Mutating a minibinder against a Hadesarchaea homing endonuclease

The target is a LAGLIDADG domain-containing homing endonuclease protein from Hadesarchaea archaeon B3_Hades.

Target sequence: MKALTGYEQGFLEGVIDGEGHLYAYESRQQKKWTHWHVGLSIANNSKKLLEKVEQIVGKGSWICKNGKSWELRYSSNTLRWLLPQLNLIVNREKKEKILKILSILKHGRNRFTPSYDNRIRAILSIKSP

Starting binder sequence: SPELEDGALYVVFAGKVYKVVNKKLVPVPPEEVPPELLGLNEGEPDEDEMYEFQYSMLERILQ

Predicted starting complex, target first:
């Protein structure tokens, strides 16, 4: 958990609104249970850009290399402390939705009932199964 | 995201390098790891990161 400086906030706000993808979606493996994927992906051809993000935020969940493109990912635990410190413009609505979802996902994903899953779907404006 | 569709030719998790071959994660032997991938993502993953990696990779591979 880290308090960002004004410089760090401005840098990340620009990178996330310009290059970032905030995501939240459900996954249903070959079983009946639901797993919610909530995170941040930043993709860019510049490895140095992603290294700068890592210098500020810390270790990502994983890194991908696909052709000339690099992708750095952060999971929900990072977003819980990171997103509240950022004033996003392009991604403001998605940030607000994700923070609401993360308040529901606080502990134990396998403790969900259908009502919790439906609350998350309502936040995301998607149909119930 | 459409970008999740093909961003997994090489995947680095917890300092270990994998290559996606025929919809499977194949460990890359250390001596075969491209230099650009060495030393990346080192450190202990937390339980949430391990869980996300396991299930996220399965979804991408099975898609």
């Amino acid at each position: 958990m880290k308090a960002l400086t004004g410089y760090e906030q401005g840098f990340l706000e620009g990178v996330i609104d310009g290059e970032g993808h905030l995501y939240a979606y459900e996954s249903r493996q070959q079983k009946k249970w639901t797993h919610w994927h909530v995170g941040l992906s930043i993709a860019n051809n510049s490895k140095k850009l992603l290294e700068k993000v890592e210098q500020i935020v810390g270790k990502g969940s994983w890194i991908c290399k696909n052709g000339k493109s690099w992708e750095l990912r952060y999971s929900s635990n990072t977003l819980r402390w990171l997103l509240p410190q950022l004033n996003l413009i392009v991604n403001r609505e998605k940030k607000e939705k994700i923070l609401k979802i993360l308040s529901i996902l606080k502990h134990g994903r396998n403790r969900f009932t259908p009502s919790y899953d439906n609350r998350i779907r309502a936040i995301l404006s998607i149909k119930s199964p | 995201s459409p970008e999740l569709e093909d961003g997994a030719l090489y995947v680095v998790f917890a300092g270990k390098v994998y290559k996606v071959v025929n919809k499977k994660l194949v460990p890359v032997p250390p001596e075969e790891v491209p230099p650009e991938l060495l030393g990346l993502n080192e450190g202990e993953p937390d339980e949430d990161e391990m869980y996300e990696f396991q299930y996220s990779m399965l979804e991408r591979i099975l898609q």

All structures and binding outcomes here are computed predictions, with no laboratory measurement behind them.

1. The starting binder is the first parent sequence, meaning the best design so far. What does E36M+E59Q do to it? Prediction: The mutant ranks far lower. In the parent, loop residue E36 makes a backbone hydrogen bond with target K47 and rests against target W70, while helix residue E59 hydrogen-bonds to target S27 and Q29. Both acidic charges are removed, but the mutant cannot be placed reliably on the target, so contacts do not reveal the cause.

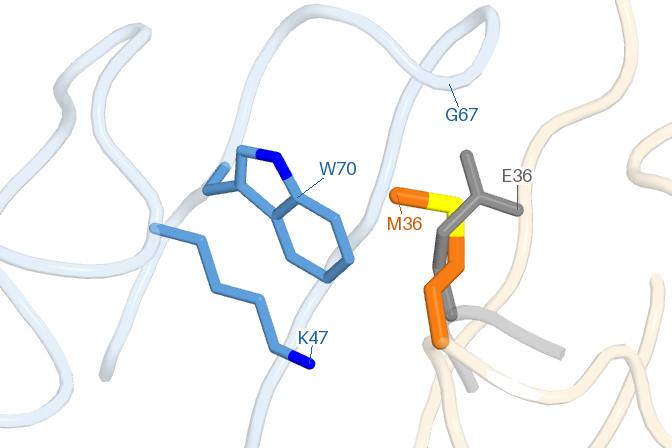
E36M near target K47, G67 and W70, with the old side chain gray, the new one orange and target residues blue. Throughout, dashed lines are the polar contacts of just the one model drawn; some don't hold up in repeat predictions, and the text doesn't count them.

2. How does the loop mutation D46S fare? Prediction: Affinity is predicted to rise. D46 only grazes target N77, and serine has no lasting contact. Elsewhere, binder V11 meets target C64 and binder Y55 meets target H35, while binder D48 loses its hydrogen bond to target S76. The benefit may be indirect, through the loop leading into the helix. D46S joins the parent sequence.

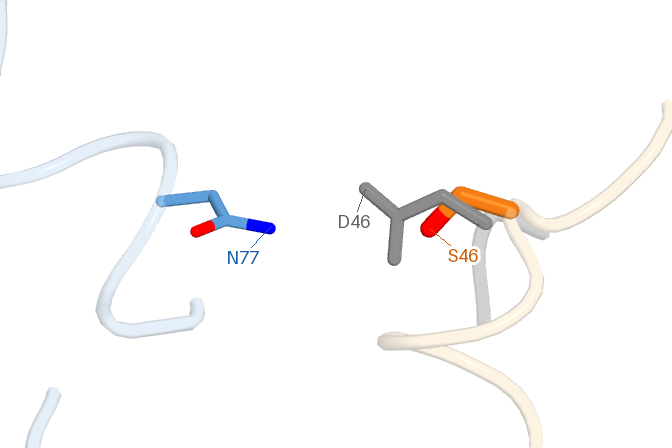
D46S beside target N77.

3. What follows from V12I+L58V? Prediction: The ranking hardly moves. In the binder's first strand, isoleucine keeps the backbone hydrogen bond from V12 to target I63 and adds nonpolar contact with that residue, although binder V11 loses touch with target C64. Helix position 58 has no regular target contact with either side chain. Neither mutation is kept.

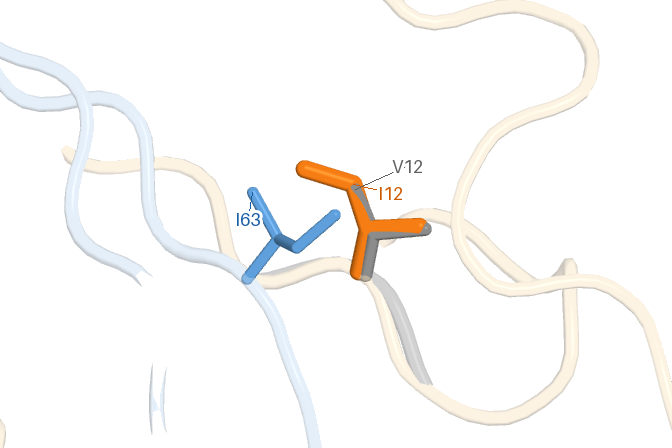
V12I beside target I63.

4. Does L40I+Y51F+S56E help or hurt? Prediction: It is expected to hurt. Loop position 40 trades target K47 for I63, and helix position 51 trades target F112 for R109. Further along the helix, S56 hydrogen-bonds to target H37, whereas E56 bonds to target Y25 and forms a salt bridge with target R73. Binder E52 also loses contact with target W62. The new charge pair apparently fails to offset the other changes, and the parent sequence stands.

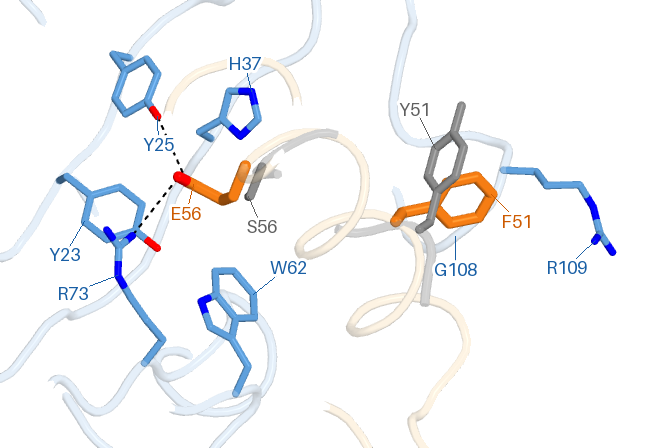
S56E and Y51F among target residues including Y25, H37, W62, R73 and R109.

5. What is the effect of V11A+E42K? Prediction: The pair is predicted to boost binding. Strand residue V11 lies against target C64, which alanine merely brushes. Loop residue E42 skims target K59, and lysine finds no lasting partner. The salt bridge from binder E49 to target K59 also disappears, so the contacts do not explain the gain. Both mutations are carried forward.

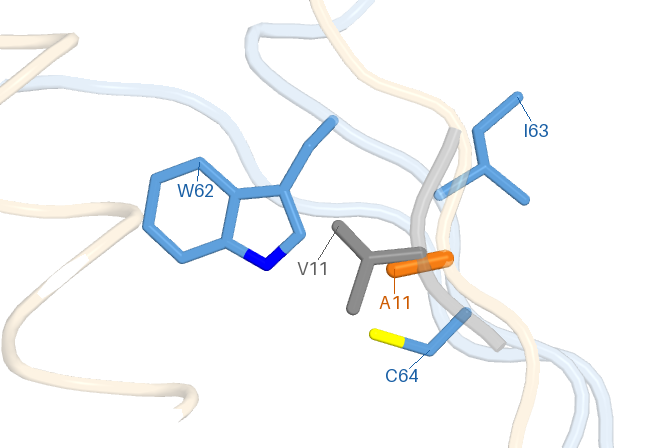
V11A near target W62, I63 and C64.

6. Where does Y10W+E52I rank? Prediction: It ranks much lower. Strand position 10 keeps its backbone hydrogen bond to target K65. In the helix, E52 hydrogen-bonds to target H35 and touches target H37 and W62; isoleucine touches target W62 and S75 but cannot make that bond. Binder E49 also loses its hydrogen bond to target S61. Losing a polar partner for the histidines is a plausible cause, though tryptophan may contribute. The mutant is dropped.

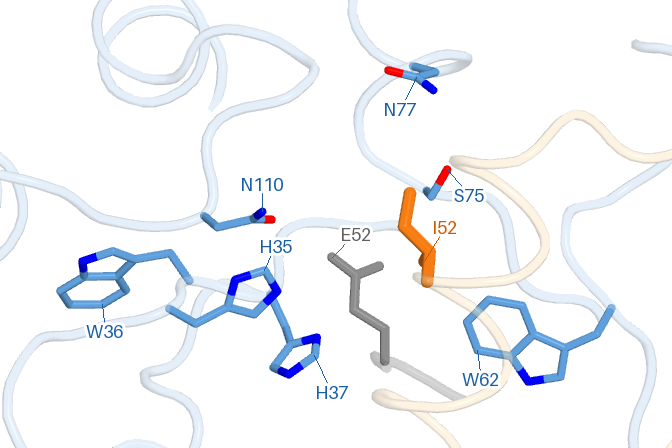
E52I among target residues including H35, H37, W62 and S75.

7. What happens with V12I+N41A+E52D? Prediction: Affinity is expected to rise. I12 again adds contact with target I63. Loop position 41 gives up a hydrogen bond to the backbone of target G60 and settles against target W62, while the backbones of binder G39 and K42 now bond to target K59 and G60, respectively. The shorter D52 hydrogen-bonds to target H37 as well as H35. A closer loop fit and better histidine pairing may both help, but their shares cannot be separated. This mutant becomes the parent sequence.

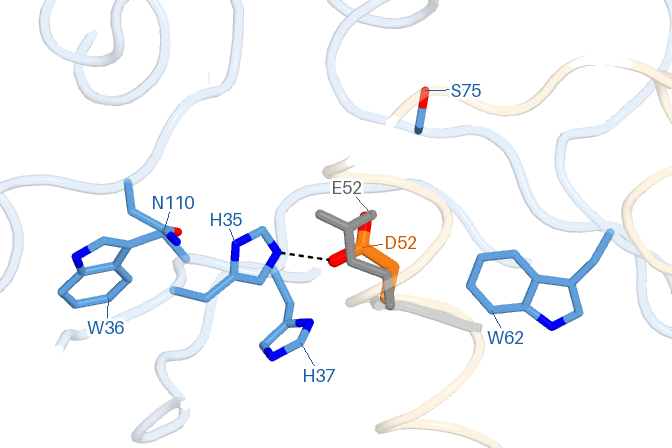
E52D with target H35, H37, W62 and nearby residues.

8. How does L9Q+L40D+A41S compare? Prediction: Modelled affinity falls sharply. Strand position 9 still touches target N66. In the loop, however, L40 lies against target K47 and I63, while aspartate only grazes target K59, and S41 loses alanine's contact with target W62. Binder L37 also leaves target W70. Polar side chains probably suit this largely nonpolar patch poorly. The parent sequence is retained.

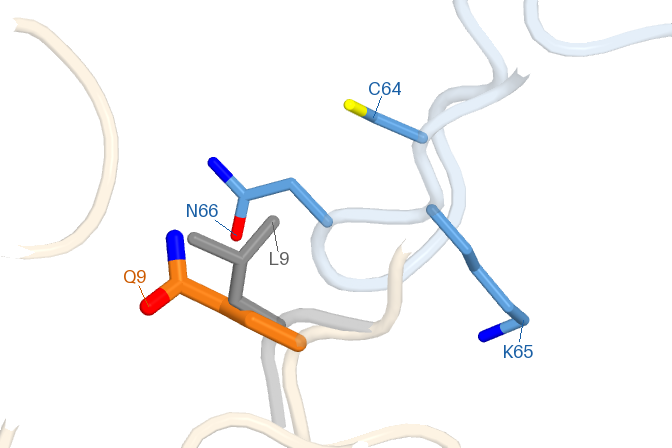
L9Q near target C64, K65 and N66.

9. What does F13W+L37F do? Prediction: It is predicted to diminish binding. Strand position 13 still meets target W62, and loop position 37 still meets target W70. The unchanged partners do not explain the drop, although the larger side chains may fit less comfortably against these tryptophans. Neither mutation is adopted.

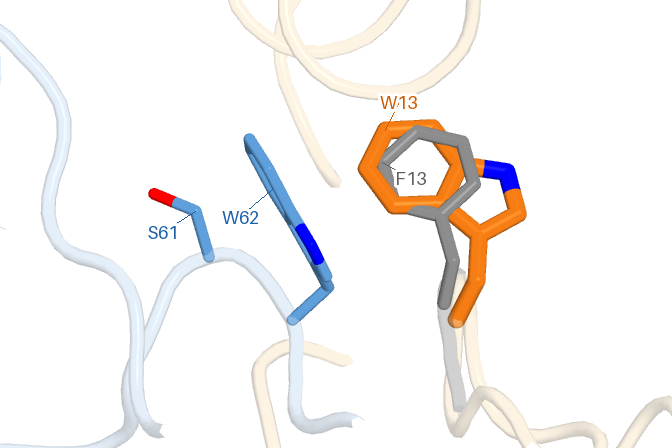
F13W beside target S61 and W62.

10. What comes of the charge reversal E47K? Prediction: Expected affinity stays about level. Helix residue E47 forms a salt bridge with target R109, while lysine has no consistent target contact; binder A41 gains contact with target I63. The bridge therefore seems dispensable. The parent keeps E47.

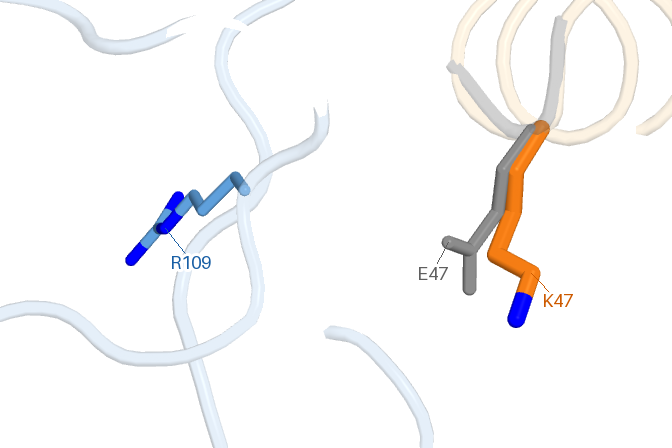
E47K beside target R109.

11. How does Y51F fare alone? Prediction: It ranks about the same. Without its hydroxyl, this helix residue loses contact with target Q29 but remains against target W33 and H35, suggesting that the ring is enough. Y51F is thus a less likely cause of the drop in mutant 4, though that had a different parent. Y51 stays.

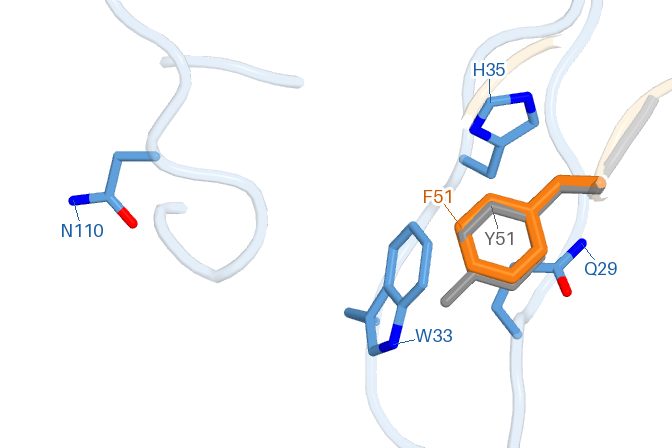
Y51F near target Q29, W33, H35 and N110.

12. What results from L40Q+A41L+Y55E? Prediction: The combination is expected to hurt badly. Q40 keeps target I63 and hydrogen-bonds to target E54 but loses target K47. L41 lacks alanine's contact with target W62, and binder K42 loses its backbone bond to target G60. In the helix, Y55 lies across target Y25, S27 and H37; glutamate leaves the tyrosine, hydrogen-bonds to the other two and forms a salt bridge with target R28. These polar gains apparently cannot make up for the altered loop and missing ring. The mutant is discarded.

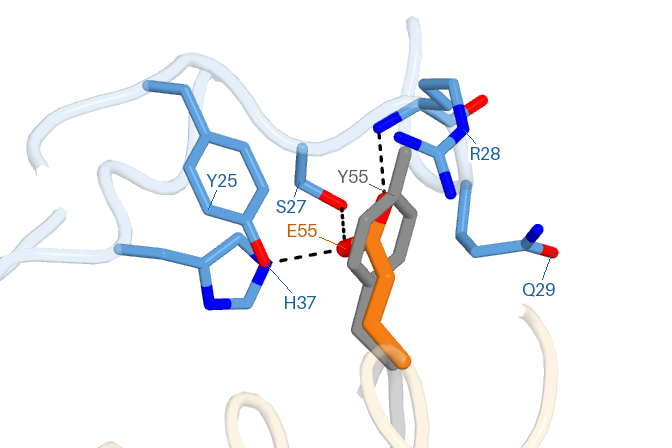
Y55E among target Y25, S27, R28, Q29 and H37.

13. Where does L9I+L37Q+D48R land? Prediction: It ranks far below the parent sequence, which stays in place. In the parent, L9 touches target N66, L37 rests on target W70, and helix residue D48 touches target H35 and hydrogen-bonds to the backbone of target R109. No dependable arrangement emerges for the mutant. Arginine near target R109 could be repelled, and glutamine could suit target W70 poorly, but neither effect is isolated.

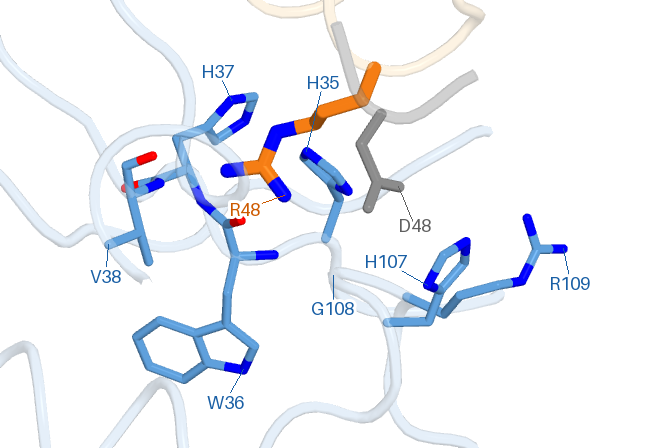
D48R overlaid on the parent's pose, near target residues including H35, H37 and R109.

14. What about E49R? Prediction: Computed affinity falls steeply. Helix residue E49 nestles against target S61 and S75 and hydrogen-bonds to both. With arginine the model finds no trustworthy pose. A longer, positive side chain probably cannot replace the carboxylate as an acceptor for these serines, and nearby target K59 may repel it. E49 is kept.

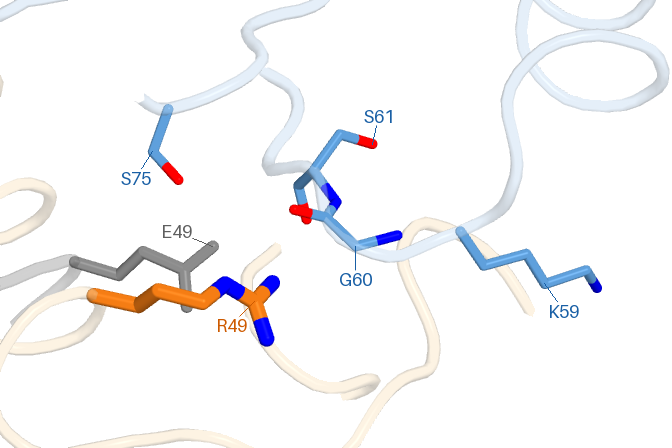
E49R near target K59, G60, S61 and S75.

15. Does E59V alter the ranking? Prediction: There is little change. In this parent, helix residue E59 only brushes target Y25, so valine, with no lasting target contact, seems to forfeit little. Binder E47 gains a salt bridge with target R111. The mutation is not adopted.

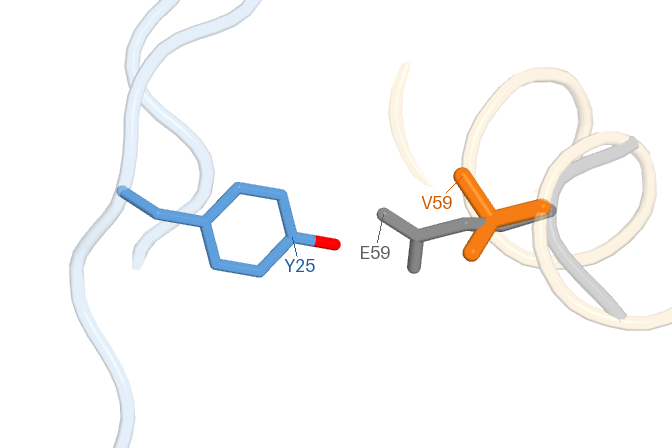
E59V beside target Y25.

16. What is the effect of E36Q? Prediction: It is expected neither to help nor to hurt. The loop's hydrogen bond to target K47 uses the binder backbone and survives, so the charge appears unnecessary here. Tolerance at positions 36 and 59 in this parent leaves mutant 1 unexplained, since its parent and substitutions differed. E36 remains.

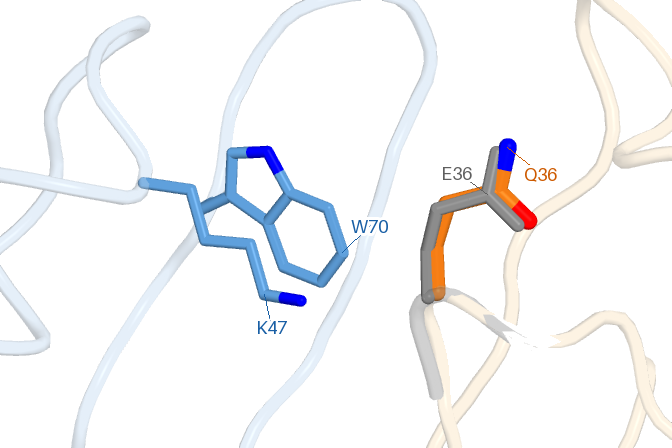
E36Q near target K47 and W70.

The best design overall is mutant 7, which carries V11A+V12I+N41A+E42K+D46S+E52D. It ranks far above the start, and its interface is modelled with confidence.

Final binder sequence: SPELEDGALYAIFAGKVYKVVNKKLVPVPPEEVPPELLGLAKGEPSEDEMYDFQYSMLERILQ

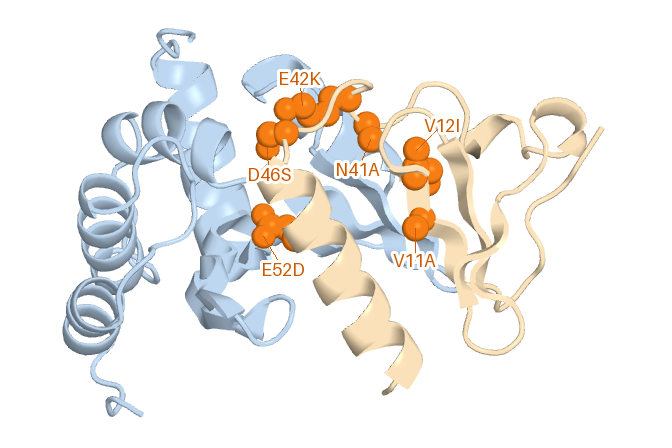
The final complex, with the target pale blue, the binder pale orange and side chains that differ from the start as orange spheres.

The predictions favor a binder that pairs its strand backbone, at Y10 and I12, with target K65 and I63, and surrounds target W62 with F13, A41, F53, S56 and M57. In the loop they favor leucine at 37 against target W70, leucine at 40 against target K47 and I63, and a small alanine at 41. On the helix they favor E49 for target S61 and S75, an acid at 52 for target H35 and H37 (aspartate in the best design), and an aromatic ring at 51 for target W33 and H35. Binder D48 and Y55 also appear worth keeping, while positions 36, 47 and 59 tolerate at least some substitutions.

The clearest thing to avoid is arginine at binder position 49. On the weaker evidence of combined mutations, the predictions also disfavor polar residues at 37 and 40, isoleucine at 52, and enlarging 13 and 37 together. A new salt bridge is no guarantee of higher predicted affinity against this target.